# A nanobody against a bacterial GIY-YIG domain-containing protein

Target sequence: MGTRQYWTYILVSGSGNAMYIGVTNDLERRIWEHRNGQGSEFARKYRATRLVYAEEYDNPNDAIAREKQLKGWRRERKNELVRTINPEFRDLMPSE

Starting nanobody, numbered sequentially along the chain: EVQLVESGGGLVQAGGSLRLSCVASGITKRSDNQAWYRQPPGNERDWVATIIGSSPLYADSVKGRFTVSRDNAKNTLYLQMNSLEPEDTATYYCWDVINEIWGQGTLVTVSS

Co-folded model of the target and the binder:
């Protein structure tokens, strides 16, 4: 008890034009859902399925607060955040 | 407040190995998103490796030679550097994404 994992994450479309920010307690399952059309309506519509960024938390309120913060940022600031740890916007969970 | 302290740098011959450590203190939130950068003499700071949760990423120039890892019990980020080349000579820094802080750096010199 108390070691639950929560994630704030960022998906981009293949072109990188669409960006989706979400929270989950099971990152692998949630990414699978997005890639199989079972994610958010926005992510599905724009095919935002490439995982480029994630932050892990042990408290869901922290993950939710971060999600809200990130959604309020201009796109370029979100891009800068991703670039500090994933400069090439690589898929963090490649399907193989 | 959060502080990062790197250690483990030094002088090593080409082909050798070093293990760098970055100890984080003052943690109020989990800080799993940490990265290693390096600054070669006279050059810009370059990304080396990142760990996101348990998922590592590497710059192409170090892939297969370097391994990033984290010990959550010790709140310590590691960089295992094998098969070192003179081009790996740099000051190595850790970066914490959440708190937006750098460590002071640890110098690695690889002699030919």
């Amino acid at each position: 008890m108390g070691t639950r994992q929560y994630w704030t994450y960022i998906l981009v479309s293949g072109s990188g034009n669409a960006m989706y920010i979400g929270v989950t307690n099971d990152l692998e399952r949630r990414i699978w859902e997005h890639r199989n059309g079972q994610g958010s309506e926005f992510a599905r519509k724009y095919r935002a399925t490439r995982l480029v960024y994630a932050e892990e938390y042990d408290n869901p309120n922290d993950a939710i607060a971060r999600e809200k913060q990130l959604k309020g940022w201009r796109r370029e600031r979100k891009n800068e955040l991703v670039r500090t740890i994933n400069p090439e916007f690589r898929d963090l969970m490649p399907s193989e | 407040e959060v502080q990062l302290v790197e250690s483990g740098g030094g002088l090593v011959q080409a082909g050798g190995s070093l293990r760098l450590s970055c100890v984080a203190s003052g943690i109020t939130k989990r800080s799993d998103n940490q990265a290693w950068y390096r600054q070669p003499p006279g050059n810009e700071r370059d990304w080396v490796a990142t760990i996101i949760g348990s998922s590592p990423l590497y710059a192409d120039s170090v892939k297969g030679r370097f391994t990033v890892s984290r010990d959550n019990a010790k709140n310590t980020l590691y960089l295992q550097m094998n098969s070192l080349e003179p081009e790996d000579t740099a000051t190595y820094y850790c970066w914490d994404v959440i708190n937006e802080i750098w460590g002071q750096g640890t110098l690695v010199t690889v002699s030919s």

All structures and outcomes here are computed predictions, not experimental measurements.

## Contacts of the three CDRs

Q: Round 1 makes two edits, D32F in CDR1 and V97A in CDR3. Is this variant predicted to bind better than the starting design?

A: Most likely, yes. The binder's Asp32 sits near the target's Glu56, a like charge, whereas Phe32 packs against it. Val97 rests on the target's Tyr53 and Ile85, which the smaller Ala97 only grazes, and the binder's Trp95 gains a hydrogen bond to the target's Thr84. Relief of repulsion and of crowding may both help, but this round cannot separate them. The variant becomes the template, the best design so far, on which further edits are made.

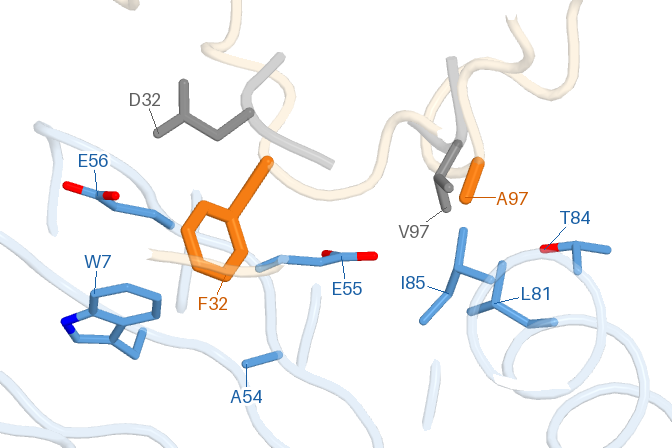
D32F and V97A near the target's Glu56 and Ile85, with old side chains gray, new ones orange and target residues blue. In every panel, a dashed line is a polar contact in that particular model; the text goes by what most predictions agree on, which may be fewer bonds.

Q: Round 2: how would you rate S55V, in CDR2, for binding?

A: Beneficial, by prediction. Ser55 hydrogen-bonds to the backbone of the target's Leu92, while Val55 packs against that residue. The binder's Leu57 loses its contact with the target's Arg90, but a nonpolar partner for Leu92 seems worth more than what is given up. Val55 joins the template.

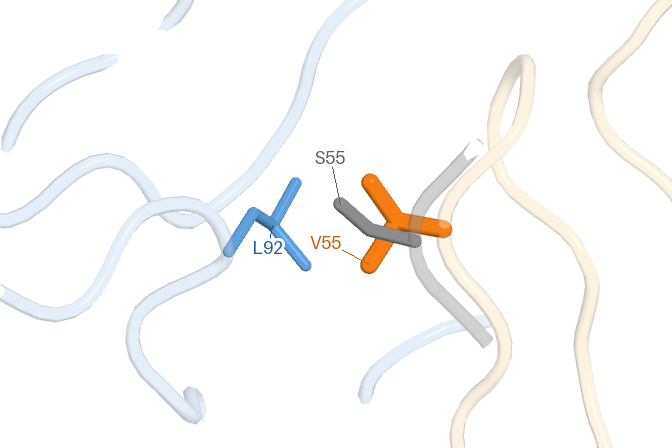
S55V beside the target's Leu92.

Q: Round 3: consider S31N, in CDR1. Does it raise, lower or preserve binding?

A: It is predicted to preserve it. Ser31 has no stable contact, and Asn31 forms a backbone-to-backbone hydrogen bond with the target's Glu56. That bond needs no particular side chain and brings no evident benefit, so the template keeps Ser31.

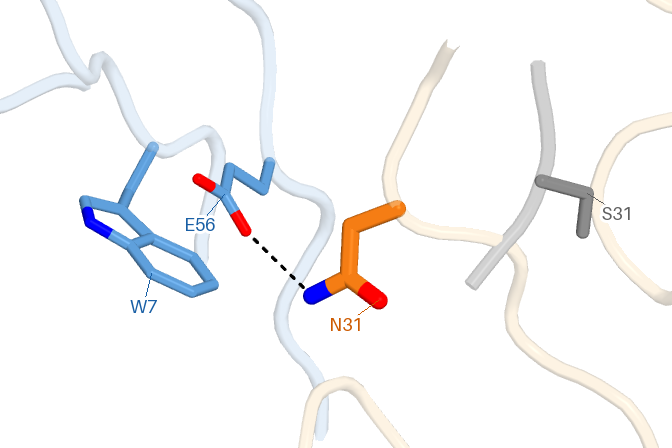
S31N near the target's Trp7 and Glu56, with the old binder laid onto the new pose.

Q: Round 4: if the CDR3 variant E100G were built, would it outdo the template?

A: Probably not; it is expected to fall short. Glu100 forms a salt bridge with Arg77, on a target helix, and glycine makes no lasting contact. Losing the charge pair is the likely cost, perhaps along with a floppier loop. Glu100 stays.

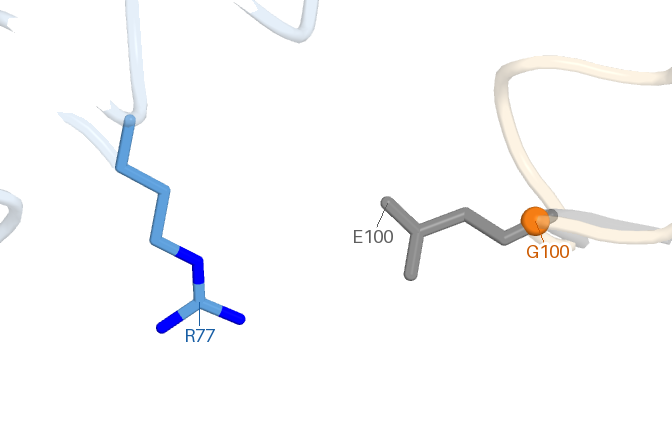
E100G opposite the target's Arg77.

## CDR2 and the surface around the target's Leu92

Q: Round 5: how does L57S rate as a change to predicted binding?

A: Harmful, most likely. The binder's Leu57 lies against the target's Asn86 and Leu92, but the short, polar serine only brushes Leu92. Contacts appear elsewhere, from the binder's Lys29 and Ile98 to the target's Tyr57 and from Ala97 to the target's Tyr53, yet they apparently cannot replace that packing. Leu57 is retained.

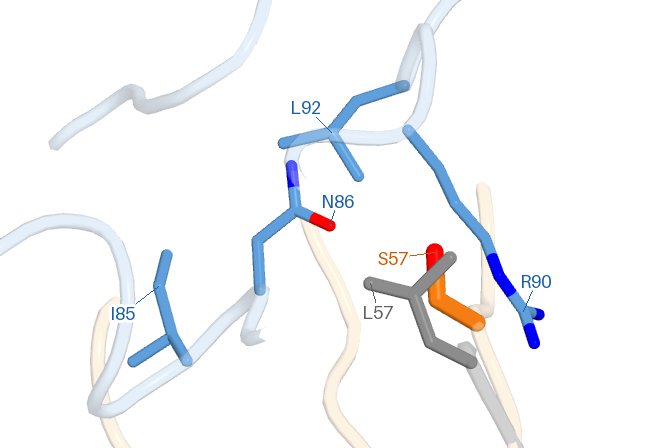
L57S near the target's Asn86, Arg90 and Leu92.

Q: Round 6: take G53L. Does binding rise, fall or hold?

A: The prediction is that it rises. The binder's Gly53 scarcely reaches the target's Glu56, whereas Leu53 packs against the target's Leu27, Ala54 and Leu92. The binder's Ile52 also gains contact with the target's Tyr53, although Tyr58 loses its backbone hydrogen bond to the target's Arg90. Leucine plausibly fills a hydrophobic space that glycine leaves empty. The template now carries Leu53.

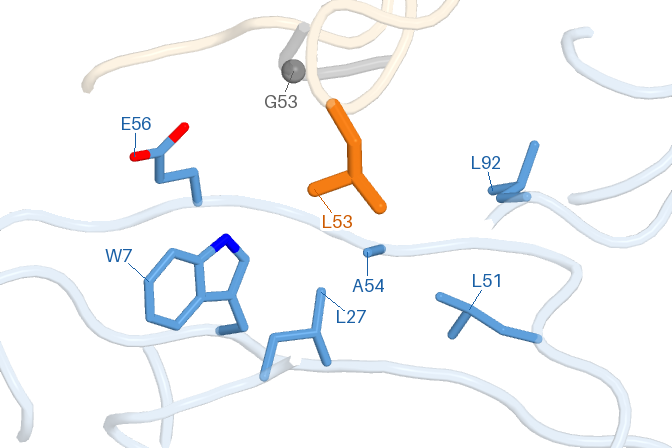
G53L among the target's Leu27, Ala54 and Leu92.

## Along the target's strand from Tyr53 to Tyr57

Q: Round 7: would a variant with I98V, in CDR3, beat the template?

A: Probably not; they are predicted to come out even. Valine packs on the target's Glu55 just as isoleucine does, so the extra carbon appears dispensable. The binder's Lys29 and Arg30 pick up contacts with the target's Asp62 and Asp58, while Ile52 leaves the target's Ile85. Ile98 remains.

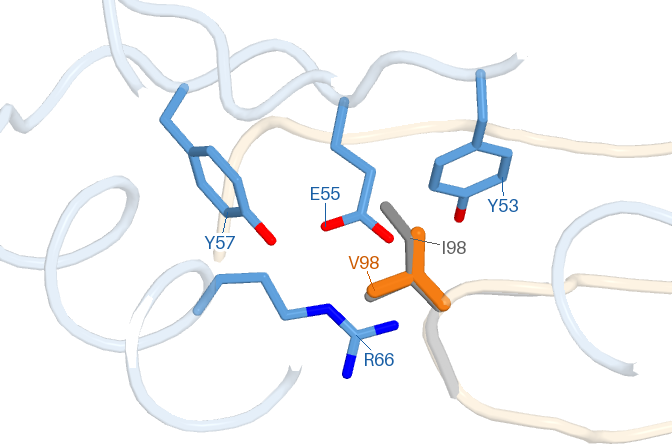
I98V by the target's Tyr53, Glu55 and Tyr57.

Q: Round 8: what rating does R30Y, in CDR1, earn for predicted binding?

A: Neutral, most likely. In the starting design Arg30 forms a salt bridge with the target's Glu56, but in this template it only skims Glu56 and Asp58. Tyr30 likewise skims Glu56, so there is probably little to lose with the charge. The template is unchanged.

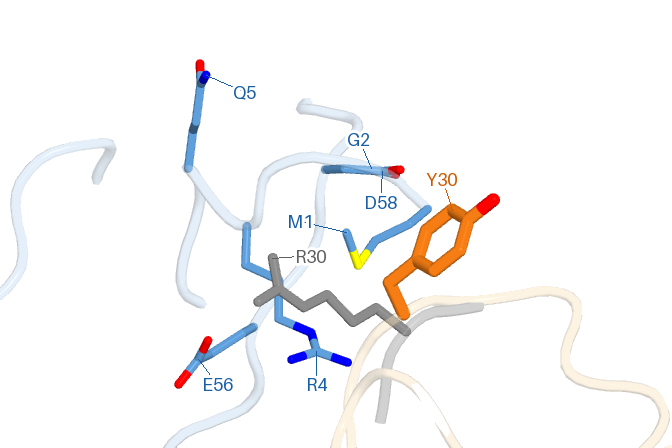
R30Y near the target's Glu56 and Asp58.

Q: Round 9: consider R30K. Does it strengthen, weaken or preserve predicted binding?

A: Predicted binding is preserved. Lysine keeps the positive charge and packs against the target's Asp58, which arginine hardly reaches. No salt bridge forms, and the closer touch seems to count for little. Arg30 stays.

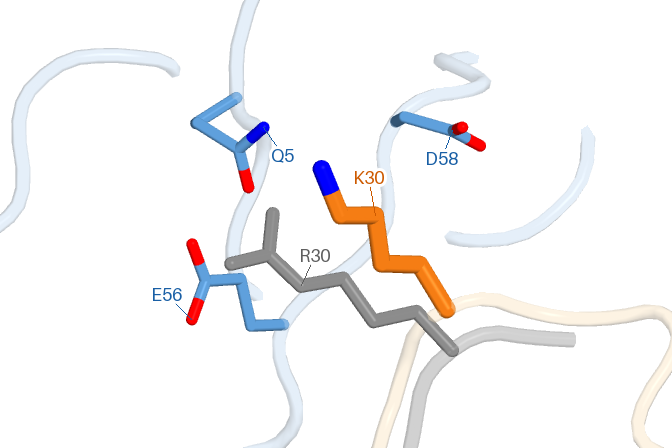
R30K near the target's Glu56 and Asp58.

Q: Round 10: with I52L in CDR2 and N99R in CDR3 together, is the variant expected to bind better than the template?

A: Probably not; the two are about level. The binder's Ile52 packs on the target's Tyr53, Ile85 and Leu92, and Leu52 keeps all but Ile85. Position 99 has no stable contact as either asparagine or arginine. Nearby, the binder's Val55 settles on the target's Leu92 as Leu57 trades Leu92 for Arg90. The packing looks rearranged with no net gain, and neither edit is kept.

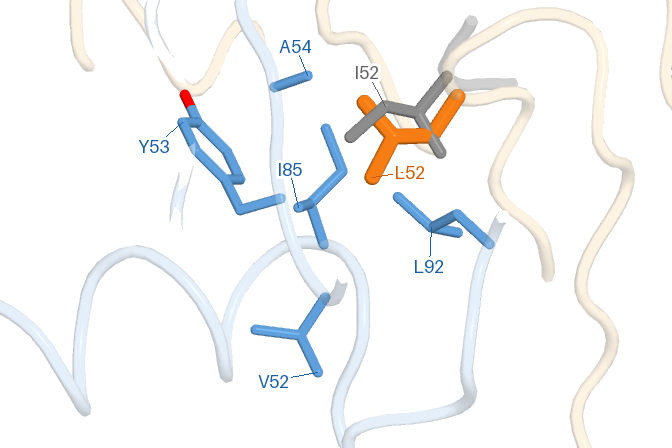
I52L among the target's Tyr53, Ile85 and Leu92.

Q: Round 11: how would you judge R30H for binding?

A: Neutral, by prediction. His30 grazes the target's Glu56 and Tyr57, much as arginine grazes Glu56 and Asp58. The binder's Tyr58 regains its backbone hydrogen bond to the target's Arg90, without evident benefit. Arginine, tyrosine, lysine and histidine all fare alike, suggesting that position 30 is peripheral. The template keeps Arg30.

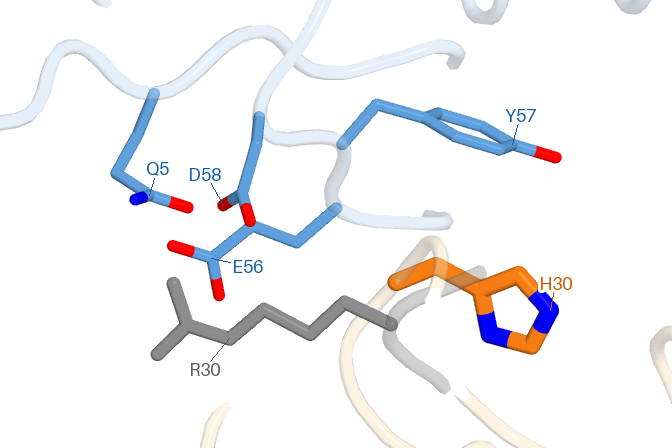
R30H near the target's Glu56, Tyr57 and Asp58.

Q: Round 12: take I52L with P56A, both in CDR2. Does binding go up, go down or hold?

A: It is expected to hold. This time Leu52 keeps all of isoleucine's partners, the target's Tyr53, Ile85 and Leu92, and neither proline nor alanine at binder position 56 engages the target. The binder's Leu57 again shifts from Leu92 to Arg90, and Arg30 nears the target's like-charged Arg66. Leucine seems a fair substitute at 52, though it is only tested in pairs of edits. Neither edit is carried forward.

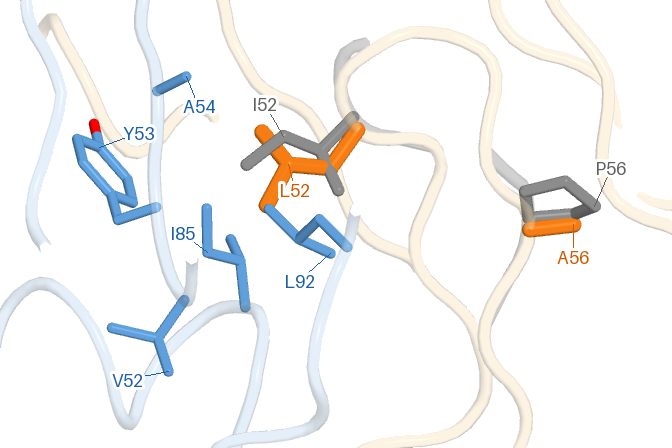
I52L and P56A, with the target's Tyr53, Ile85 and Leu92.

## CDR3 between the target's strand and helix

Q: Round 13: assuming A97Y were built, would it surpass the template?

A: Probably not; it is predicted to trail. Ala97 rests on the target's Ile85, and Tyr97 also reaches the target's Tyr53. Contacts form elsewhere, including the binder's Trp47 with Ile85 and Leu53 with the target's Trp7. However, the binder's Asn33 loses its hydrogen bonds to the target's Tyr53 and Ala54 backbone, and Ile52 loses Tyr53 too. The bulky ring probably disturbs its neighbours' fit, so Ala97 stays.

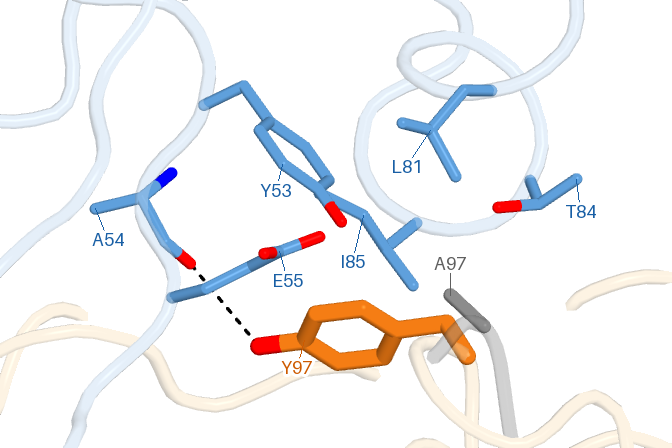
A97Y by the target's Tyr53, Ala54 and Ile85.

Q: Round 14: how does A97V, which restores the starting residue, rate for predicted binding?

A: Harmful, most likely. Valine adds the target's Leu81 to alanine's contact with Ile85. The binder's Ile52 swaps Ile85 for the target's Ala54, and Leu57 loses the target's Leu92. As with tyrosine, extra bulk seems to upset nearby packing. This suggests that V97A contributed in round 1, while the share of D32F remains unknown. Ala97 is retained.

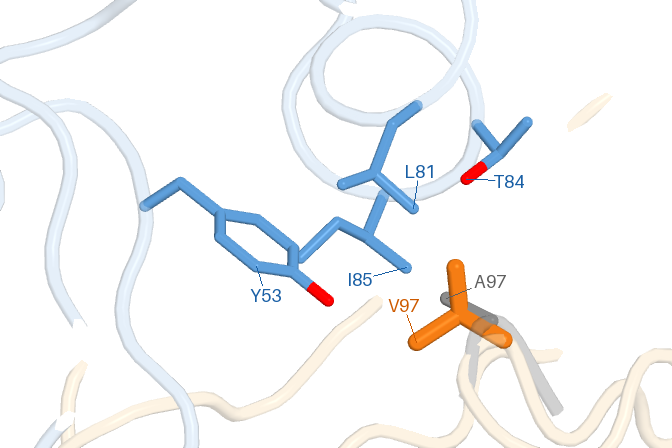
A97V by the target's Leu81, Thr84 and Ile85.

Q: Round 15: consider I98A. Does it raise, lower or preserve binding?

A: It preserves it, according to the prediction. Even alanine still packs on the target's Glu55, so this contact seems to need little side chain, consistent with the valine result. The binder's Lys29 comes near the target's like-charged Arg66 at no apparent net cost. The template keeps Ile98.

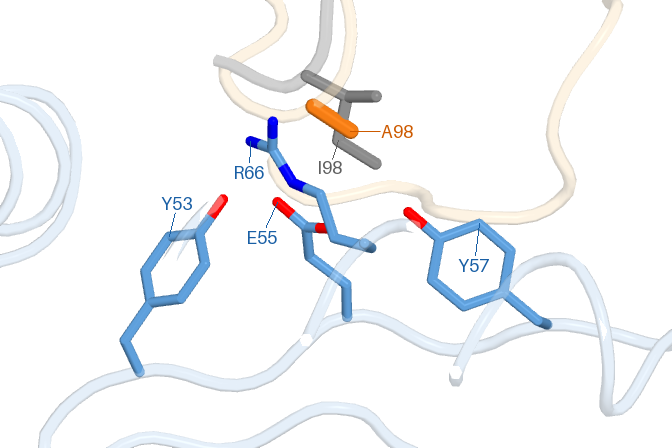
I98A by the target's Glu55 and Arg66.

## CDR1 and CDR2 across the strand and adjoining loops

Q: Round 16: is a variant with K29N, in CDR1, predicted to bind better than the template?

A: Probably not; they would be even. Lys29 has no persistent partner in this template, while Asn29 packs on the target's Tyr57 and the binder's Arg30 meets the target's Asp58. These contacts seem to add little, and Lys29 remains.

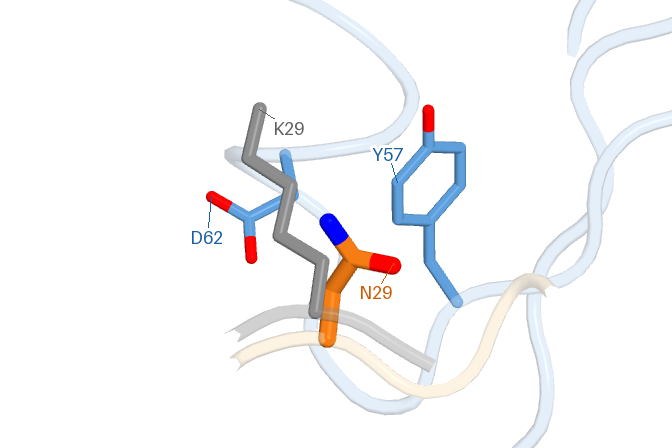
K29N near the target's Tyr57 and Asp62.

Q: Round 17: how would you rate N33Y, also in CDR1?

A: Severely harmful to predicted binding. Asn33 hydrogen-bonds to the target's Tyr53 and to the backbone of Ala54, and packs against Tyr53 and Ile85. With tyrosine, no reliable arrangement of the complex emerges, so its contacts cannot be described. A large ring presumably neither fits this site nor reproduces the bonds of the compact amide. Asn33 stays.

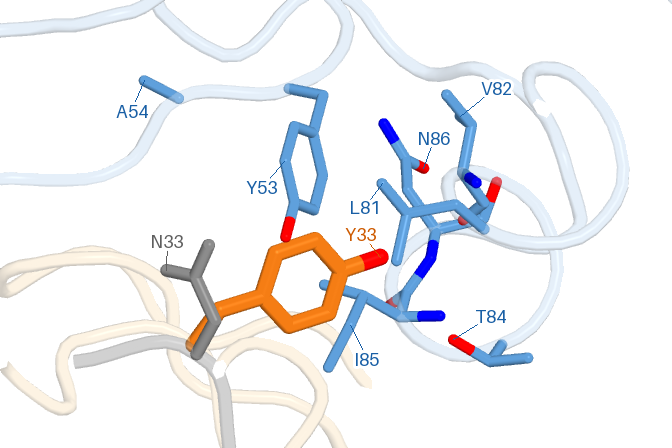
N33Y near the target's Tyr53, Ala54 and Ile85, with the variant laid onto the earlier design's pose.

Q: Round 18: take L57Y, in CDR2. Does binding rise, fall or hold?

A: It is predicted to fall. Leu57 packs on the target's Asn86 and Leu92, while tyrosine keeps Leu92 but exchanges Asn86 for Arg90. Serine and tyrosine both give up Asn86, so leucine's intermediate size and nonpolar shape may suit this spot best. Leu57 is kept.

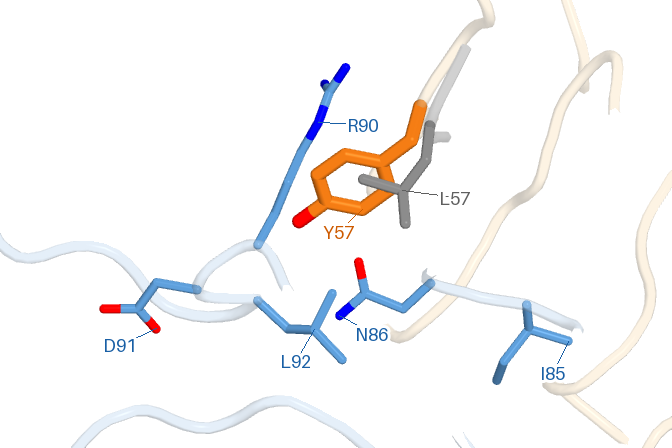
L57Y by the target's Asn86, Arg90 and Leu92.

## What this target wants

The best design is the template from round 6, carrying D32F, G53L, S55V and V97A. It is predicted to bind far better than the start, with a confidently modelled interface.

Final sequence: EVQLVESGGGLVQAGGSLRLSCVASGITKRSFNQAWYRQPPGNERDWVATIILSVPLYADSVKGRFTVSRDNAKNTLYLQMNSLEPEDTATYYCWDAINEIWGQGTLVTVSS

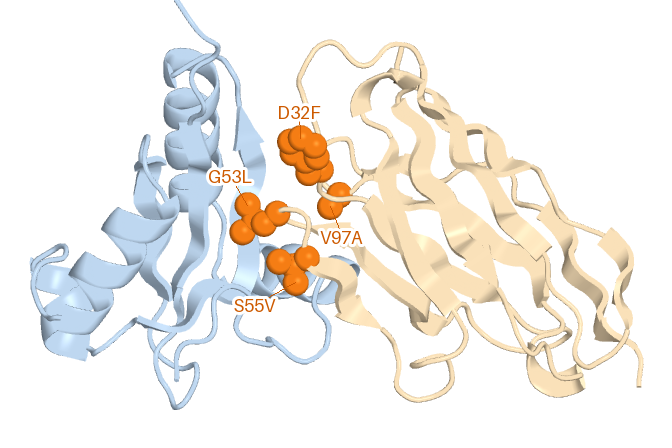
The whole final complex, with the target pale blue, the binder pale orange and side chains that differ from the start as orange spheres.

The predictions favor aliphatic side chains in CDR2 around the target's Leu92: isoleucine or perhaps leucine at 52, leucine at 53 and 57, and valine at 55, although Val55's own contact comes and goes. They also favor Asn33, hydrogen-bonded to the target's Tyr53 and Ala54, a small Ala97 against the target's Ile85, and an acidic Glu100 opposite the target's Arg77.

The binder's Tyr37, Trp47, Thr50 and Trp95 contact the target's Thr84, Ile85 and Pro87, and its Asp60 forms a salt bridge with the target's Arg90, but none of these is tested by an edit. Binder positions 29, 30, 31 and 98 tolerate the substitutions tried without gaining from them.

The predictions argue against tyrosine at 33 above all, and also against added bulk at 97, serine or tyrosine at 57, and glycine at 100. A new contact alone is no sign of progress: the favored designs fill the nonpolar space beside CDR2 while leaving the polar anchors undisturbed.